Interviewer: The target is a DB domain-containing protein of unknown function from the nematode order Rhabditida, possibly just one domain of it. The binder is an antibody Fv, with a heavy chain (HC) and a light chain (LC), each numbered sequentially.
Target sequence: MTRELDFKNEKINFTTYAQFTNPNYHFRKCCENRQLPDACLSKCHFNSFTKNALQEMFFKNDPCPLEAAADIQYCAAQGKDHRNCCEKAGVGRTIAGEKCLTFCDQRPGNVTRLSWDYVPCYDRFESIKRCFYDEIKAVAIQKFTPQLEDPRYAEEIFK
Starting binder, both chains: VH: QVQLQQSGAELVRAGSSVKMSCKASGYTFTDAAMNWVKQRPGQGLEWIGYIFPGEGLASYNEKFKGKTTLTVDRSSSTAYMQLRSLTSEDAAVYFCARQEYIPFFFILLGFDSWGQGTTLTVSS VL: DIQMTQTTSSLSASLGDRVTISCRASQDISKNLNWYQQKPDGTVKLLIYYSSKLQSGVPSRFSGSGSGTDYSLTISNLEHEDIATYFCQQQYELETTFGGGTKLEIK

Backbone model:
């Protein structure tokens, strides 16, 4: 059965609802749709996309090429602008200032040229990811809760 | 070949200030950070802070924020460290050390070149 | 603040020996650990970065290992020039810290 049937006017059960409201499902699906190398798909999970994973790719201990990292970050954000959440989370409060917020805007067409002055943003990597996760989950819950066979199941996701 | 040449030994009165230098050669000065490290006699290494010469952006170990100012002169490829309000606890050898950075993913490399050290003695 | 502990402050060994120097972090530092050598004249040199990567120009008898909180530097076939104090350093945080050092001496 294809995912298209799940989205075309049919109600979904709790197991499918739990999957579709999980940001990790959407993260991986984005990476697959962008045709990232198979070696990179394990990185398309919020627990696996870490600063250490990027170091392992750079030092060539991981077969995922470092060139894929921009696409992985794009998929972590689902290609959206998360700067409002990031600002509230303190991403702009390093000695680098508000330039760190550029990592929170993953909309297509923006090219950020990184320089030494972005190094302080290093301390905000996990805060940025938290904003991606939380906002993607909120959007997915809004989209899929009306499709749930029994809406009372939605409260189990928040527990 | 990367070289960091530090200024000579200093004997300075308690309560005054000192400014020491670290002249870099053999690389593009604005391509790497300059770190400063303190070593008291018979003791280990203590990180003071770094400066990015391109924009003069400096960050400090909390212990040294009121004590230390880091600056650069890009035209002479020289980094400076000023210590103020000297006490006997400031008597130490001070090193500068270069650190490369990989810009795409915040990958910091080691302190791969060190100056010879500047010995500071504080007199009462 | 991440504390780096080298519990052995001094180590005696003979020429030709294999020695291992340990370093422990107060939290997981994900291989963000470097090793430095300070010769008796005070000069400092990077040996190992990212736990196990050998710096250019460093003899292959030096090796590093470890992950998580526990790391080690191994010197095989000890030579007289290896008499030095060895420091570990974490770079997991921008506020980097050093271990207290391990002084290596000849018996």
What does the site look like?

Designer: It is mostly helical and rich in greasy and aromatic residues: Phe58, Phe59, Leu66, Trp116, Val119, Tyr122 and Phe125. Charges sit among them, notably Lys51, Glu56, Lys99, Asp117 and Asp123. In the starting model, HC Glu55 forms a salt bridge with the target's Lys99, and LC Lys31 forms one with its Glu56. Every structure and every binding effect we discuss is a computer prediction, not a measurement.

Interviewer: The first mutant puts leucine in place of HC Phe52 and leucine in place of HC Glu100. How does it do?

Designer: It scores above the starting design and becomes the working design. Phe52 packs against the target's Trp116, Val119 and Pro120; Leu52 lies against Asp117, Val119 and Pro120. Residue 100 only grazes Trp116 either way, while HC Tyr50 gains contact with Val119. A slimmer greasy side chain at 52 may suit this surface better, though the two mutations are not separated.

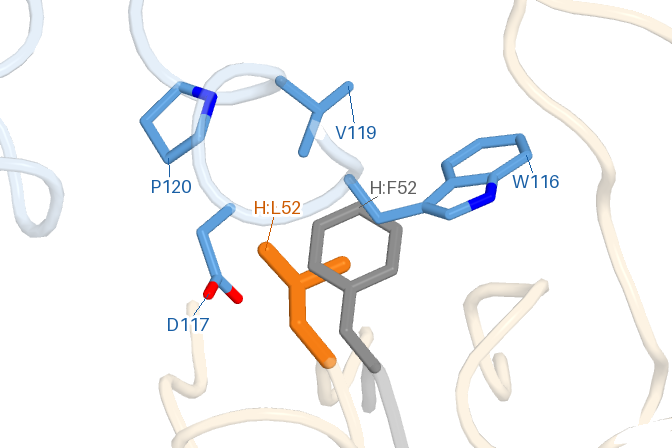
Leucine (orange) in place of HC Phe52 (gray), with the target's Trp116, Asp117, Val119 and Pro120 in blue. The close-ups each come from a single predicted structure, whose polar contacts are dashed; some don't hold up in repeat predictions, and the text doesn't count them.

Interviewer: Next, three mutations: valine in place of HC Leu109, aspartate in place of LC Glu93 and asparagine in place of LC Leu94.

Designer: This mutant comes out behind in the prediction, so the working design stays. LC Leu94 covers the target's Val119, Pro120, Tyr122 and Asp123; Asn94 keeps only a hydrogen bond to Asp123. HC Leu109 and LC Glu93 touch the target lightly, and their replacements not at all. HC Leu52 also loses Asp117 and Val119. Polar asparagine probably makes poor cover for a greasy patch, but the three mutations share the result.

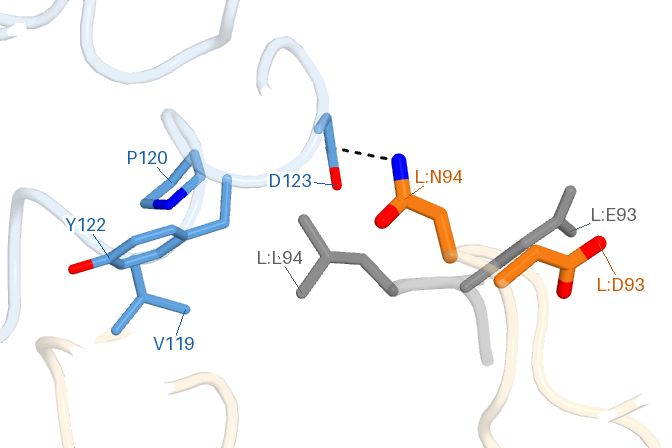
Asparagine in place of LC Leu94 and aspartate in place of LC Glu93, near the target's Val119, Pro120, Tyr122 and Asp123.

Interviewer: What about serine in place of HC Tyr50, together with isoleucine in place of LC Lys53?

Designer: That pair is predicted to weaken binding by a wide margin, and it is dropped. HC Tyr50 packs on the target's Val119, whereas Ser50 has no steady contact. On the light chain, Ile53 still packs on Phe59 but gives up the hydrogen bond Lys53 makes to that residue's backbone. HC Phe106 also loses Lys51 and Phe125. Serine is likely too small to replace tyrosine's contact, though how much each mutation costs is unknown.

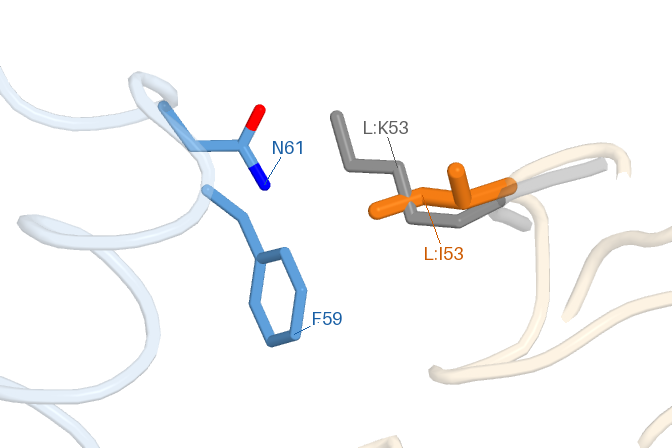
Isoleucine in place of LC Lys53, near the target's Phe59 and Asn61.

Interviewer: Now leucine in place of HC Phe104 and phenylalanine in place of LC Leu94.

Designer: The mutant scores below the working design, which is kept. HC Phe104 packs on the target's Ala69, Ala70 and Leu114, and Leu104 holds only Leu114. LC Phe94 retains Val119 but loses Pro120, Tyr122 and Asp123, and the backbone hydrogen bond from LC Gln91 to Tyr122 goes too. Phenylalanine is as greasy as leucine, so its bulkier, flatter shape may be what fits poorly at 94. The prediction doesn't divide the blame.

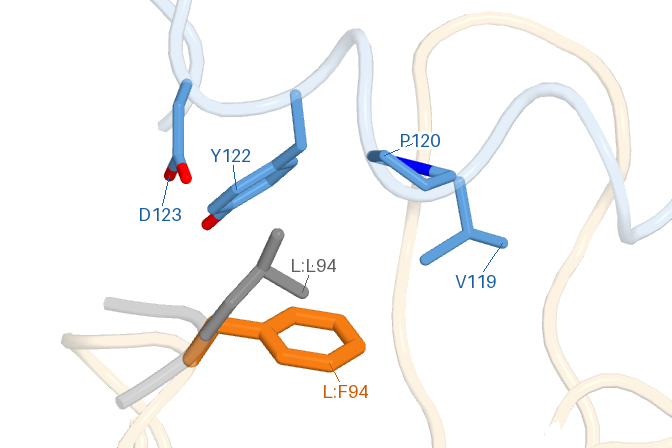
Phenylalanine in place of LC Leu94, near the target's Val119, Pro120, Tyr122 and Asp123.

Interviewer: Try lysine in place of HC Tyr50 and aspartate in place of LC Asn32.

Designer: Binding is predicted to weaken greatly, and the working design is unchanged. HC Lys50 makes no steady contact where Tyr50 packs on the target's Val119. LC Asn32 hydrogen-bonds to Gln55; Asp32 merely brushes Lys51 and Tyr122. The salt bridge between LC Lys31 and the target's Glu56 disappears as well. A few greasy contacts appear elsewhere in HC without rescuing the score. Lysine's charge is probably a poor substitute for an aromatic ring beside valine, but both mutations may contribute.

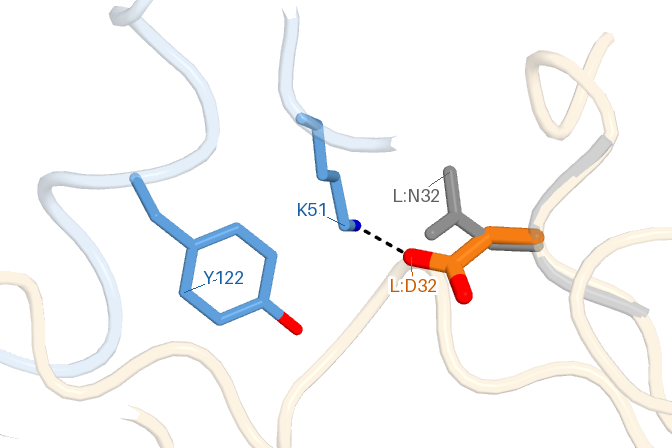
Aspartate in place of LC Asn32, with the old binder laid onto the new pose, near the target's Lys51 and Tyr122.

Interviewer: And phenylalanine in place of HC Tyr101 with serine in place of HC Phe106?

Designer: It comes out behind, so neither mutation is kept. HC Phe101 still packs on the target's Trp116 and Val119, losing Tyr122. The larger change is at 106: phenylalanine reaches Lys51, Phe103, Tyr122 and Phe125, while serine touches only Lys51. Serine is plausibly too small and polar to fill that aromatic pocket, though the pair was tested together.

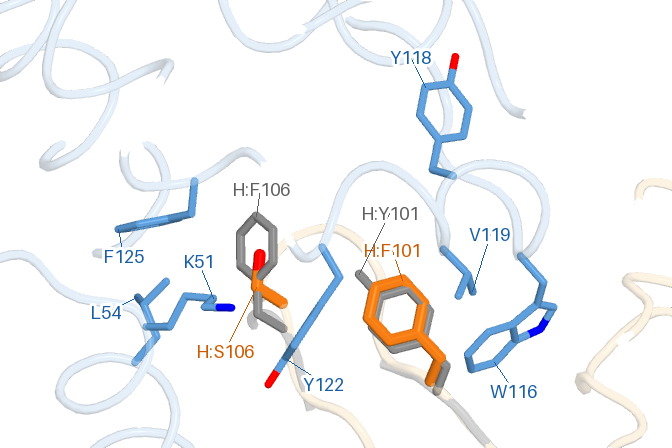
Serine in place of HC Phe106 and phenylalanine in place of HC Tyr101, near the target's Lys51, Leu54, Trp116, Tyr118, Val119, Tyr122 and Phe125.

Interviewer: The next mutant has methionine in place of HC Ala58, tyrosine in place of HC Phe104 and glutamate in place of HC Phe105.

Designer: It scores far below the working design, which remains in place. The model settles on no reliable arrangement, so there are no new contacts to read. Before the change, HC Phe105 packs on the target's Phe58, Leu66 and Ala69, HC Phe104 on Ala69, Ala70 and Leu114, and HC Ala58 only skims Ile95. Placing glutamate's negative charge among greasy residues is a likely problem, but not a proven sole cause.

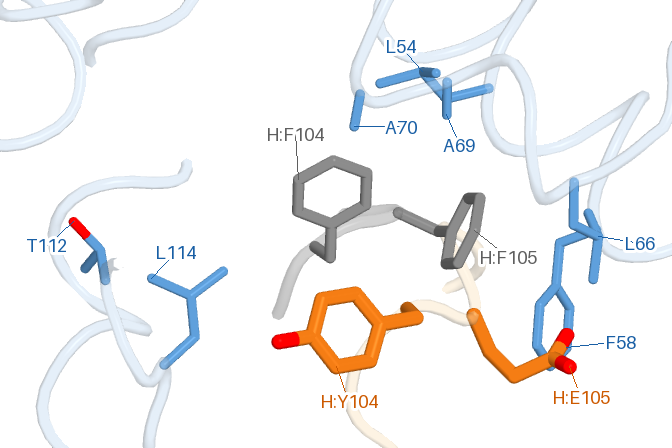
Tyrosine in place of HC Phe104 and glutamate in place of HC Phe105, with the mutant laid onto the earlier design's pose, near the target's Leu54, Phe58, Leu66, Ala69, Ala70, Thr112 and Leu114.

Interviewer: Suppose serine goes in place of HC Phe105 instead, with valine in place of HC Ile107.

Designer: The prediction puts it level with the working design, and it isn't adopted. HC Ser105 keeps the target's Phe58 and Leu66 but loses Ala69. Val107 keeps all of Ile107's partners: Gln55, Phe58 and Phe59. Elsewhere, HC Tyr50 leaves Val119 and two light-chain hydrogen bonds vanish, to Phe59 and Tyr122. The contacts alone don't explain why those losses cost so little.

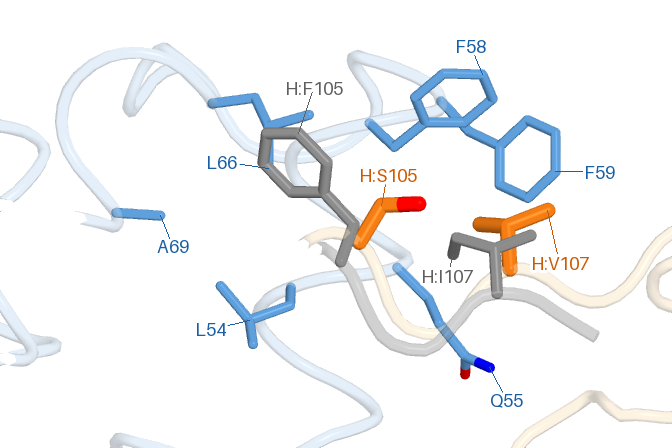
Serine in place of HC Phe105 and valine in place of HC Ile107, near the target's Leu54, Gln55, Phe58, Phe59, Leu66 and Ala69.

Interviewer: Leucine in place of HC Phe104 returns, now with tyrosine in place of HC Phe106.

Designer: This one comes out ahead in the prediction and is the new working design. HC Tyr106 packs on the target's Lys51, Leu54, Tyr122 and Phe125, and its backbone hydrogen-bonds to Gln55. HC Leu104 is now in only light contact with Leu54 and Leu114, while HC Phe105 gains Leu54. Tyrosine keeps an aromatic ring at 106, which probably suits the pocket. Leucine at 104 is in a better-scoring mutant here and a worse one earlier, so its own effect stays unclear.

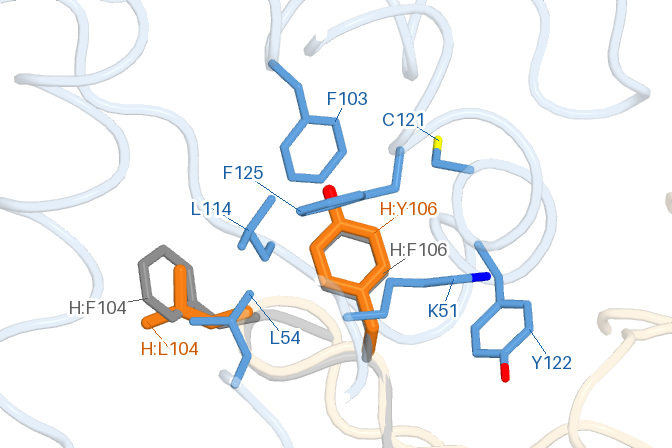
Tyrosine in place of HC Phe106 and leucine in place of HC Phe104, near the target's Lys51, Leu54, Phe103, Leu114, Cys121, Tyr122 and Phe125.

Interviewer: Building on that: valine in place of HC Ile102, leucine in place of HC Ile107 and asparagine in place of LC Lys53.

Designer: Binding is predicted to strengthen again, and all three mutations are carried forward. HC Val102 still packs on the target's Phe58 and adds a backbone hydrogen bond to Tyr122. Leu107 has the same partners as Ile107. LC Asn53 still packs on Phe59 but loses the hydrogen bond to its backbone. HC Tyr50 moves onto Trp116, HC Leu52 gains Ile95, and the backbone of HC Gly54 hydrogen-bonds to Asp117. Those new contacts may outweigh the lost one, but no single mutation can claim the gain.

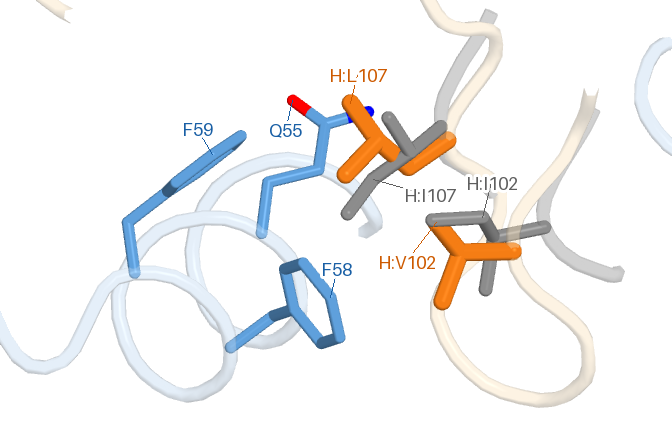
Leucine in place of HC Ile107 and valine in place of HC Ile102, near the target's Gln55, Phe58 and Phe59.

Interviewer: What do proline in place of HC Phe105 and phenylalanine in place of HC Tyr106 do?

Designer: They score far below the working design and are rejected. HC Phe106 keeps every contact of Tyr106, including the backbone hydrogen bond to the target's Gln55. HC Pro105 retains Leu54 and Phe58 and touches Gln55, but loses Leu66 and Ala69. HC Tyr50 also leaves Trp116, and HC Leu52 leaves Ile95 and Asp117. Proline's rigidity may disturb the loop, which would fit with flexible serine being tolerated at 105, but the two mutations aren't isolated.

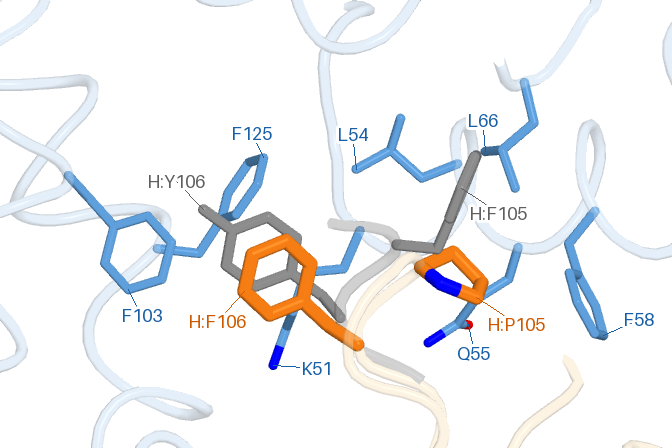
Phenylalanine in place of HC Tyr106 and proline in place of HC Phe105, near the target's Lys51, Leu54, Gln55, Phe58, Leu66, Phe103 and Phe125.

Interviewer: How about methionine in place of HC Asp31, with threonine in place of LC Tyr50?

Designer: Prediction has this mutant far behind, and the working design holds. HC Met31 does pack on the target's Trp116, where Asp31 only grazes it. LC Tyr50, however, hydrogen-bonds to Asn52 and Glu56 and packs on Gln55, Glu56 and Phe59; Thr50 keeps Gln55 alone. The whole pose shifts, and HC Ala33 and HC Tyr50 both lose Trp116. Threonine is probably too small to do tyrosine's job, though Met31 could also play a part.

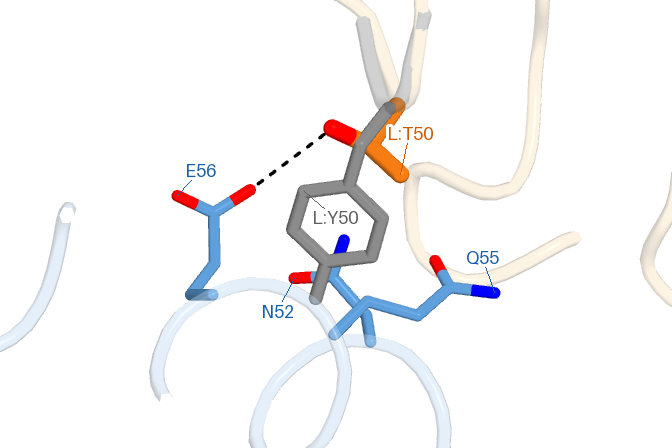
Threonine in place of LC Tyr50, with the old binder laid onto the new pose, near the target's Asn52, Gln55 and Glu56.

Interviewer: Consider arginine in place of HC Leu52, isoleucine in place of HC Tyr106 and tryptophan in place of LC Tyr50.

Designer: A large predicted loss, so all three are discarded. Again the model finds no dependable pose. The mutations alter three well-used positions: HC Leu52 packs on the target's Ile95, Trp116, Asp117 and Pro120, HC Tyr106 fills the pocket around Phe103, Tyr122 and Phe125, and LC Tyr50 grips Asn52 and Glu56. Arginine brings charge to a largely greasy contact, and isoleucine removes an aromatic ring; either could hurt, but they can't be separated.

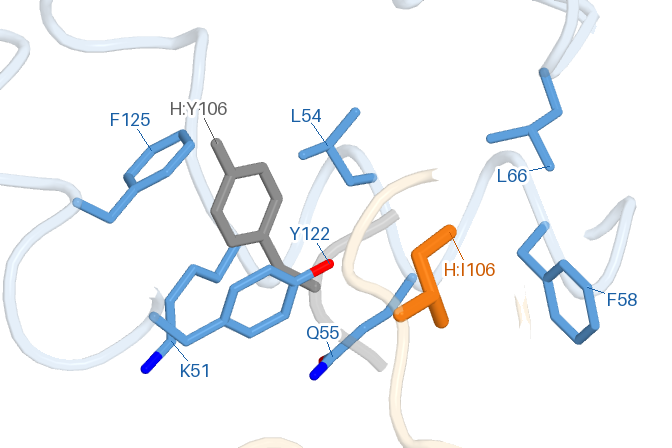
Isoleucine in place of HC Tyr106, near the target's Lys51, Leu54, Gln55, Phe58, Leu66, Tyr122 and Phe125.

Interviewer: And tyrosine in place of HC Leu52, with isoleucine in place of HC Leu107?

Designer: It is predicted to weaken binding strongly, and the working design stands. HC Tyr52 keeps the target's Trp116 and Asp117 but loses Ile95 and Pro120. Nearby, HC Pro53 leaves Trp116, and the backbone hydrogen bonds from HC Gly54 and HC Glu55 to Asp117 are gone. HC Ile107 matches Leu107's contacts. Tyrosine's bulk may push this loop away, although Ile107 came along too.

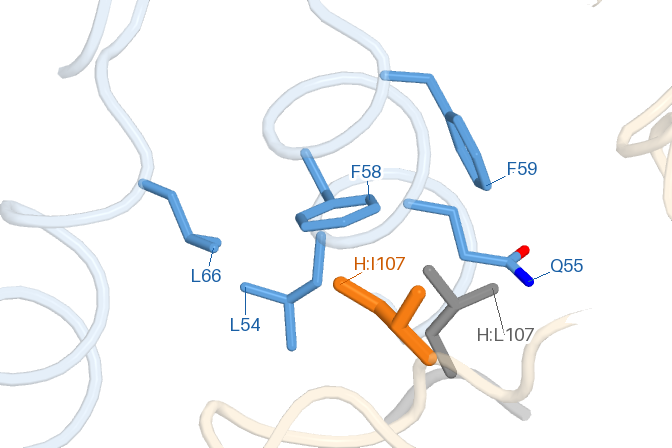
Isoleucine in place of HC Leu107, near the target's Leu54, Gln55, Phe58, Phe59 and Leu66.

Interviewer: So which design is best overall, and how does it compare with the start?

Designer: The working design from the mutant with HC Val102, HC Leu107 and LC Asn53 is the best. It also carries HC Leu52, Leu100, Leu104 and Tyr106, and it scores far above the start in the prediction.
Best design, both chains: VH: QVQLQQSGAELVRAGSSVKMSCKASGYTFTDAAMNWVKQRPGQGLEWIGYILPGEGLASYNEKFKGKTTLTVDRSSSTAYMQLRSLTSEDAAVYFCARQLYVPLFYLLLGFDSWGQGTTLTVSS VL: DIQMTQTTSSLSASLGDRVTISCRASQDISKNLNWYQQKPDGTVKLLIYYSSNLQSGVPSRFSGSGSGTDYSLTISNLEHEDIATYFCQQQYELETTFGGGTKLEIK

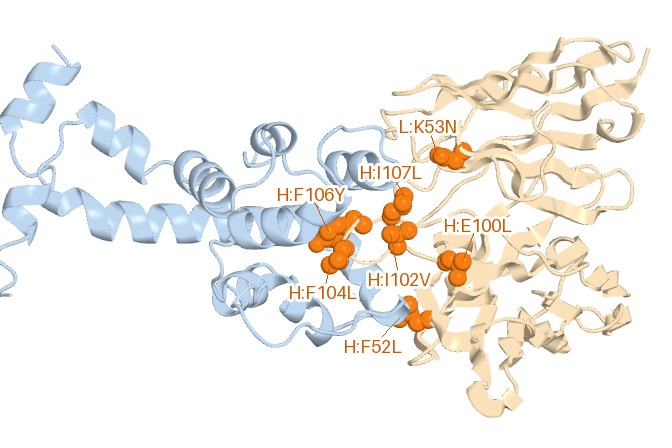
The whole final complex, with the target pale blue, the binder pale orange and the side chains that differ from the start shown as orange spheres.

Interviewer: What does this target want from a binder?

Designer: The predictions favor greasy and aromatic side chains, with a few well-placed polar contacts. Most mutations were tested in company, so these are leanings, not rules.

At HC 52, leucine is favored against the target's Ile95, Trp116 and Pro120; mutants with arginine or tyrosine there fall far behind. HC 50 favors tyrosine over serine or lysine. HC 106 favors an aromatic ring among Tyr122, Phe125 and Lys51, and mutants with serine or isoleucine lose. At HC 105, avoid glutamate and proline; phenylalanine is in the best design, yet serine scored level in an earlier one.

On the light chain, keep Tyr50 for Asn52, Glu56 and Phe59, and Leu94 for the patch around Val119 and Pro120. Asn32, which bonds to Gln55, also looks worth keeping. The salt bridges from LC Lys31 to Glu56 and from HC Glu55 to Lys99 look sensible for their charges, but neither residue was mutated, so their value is untested.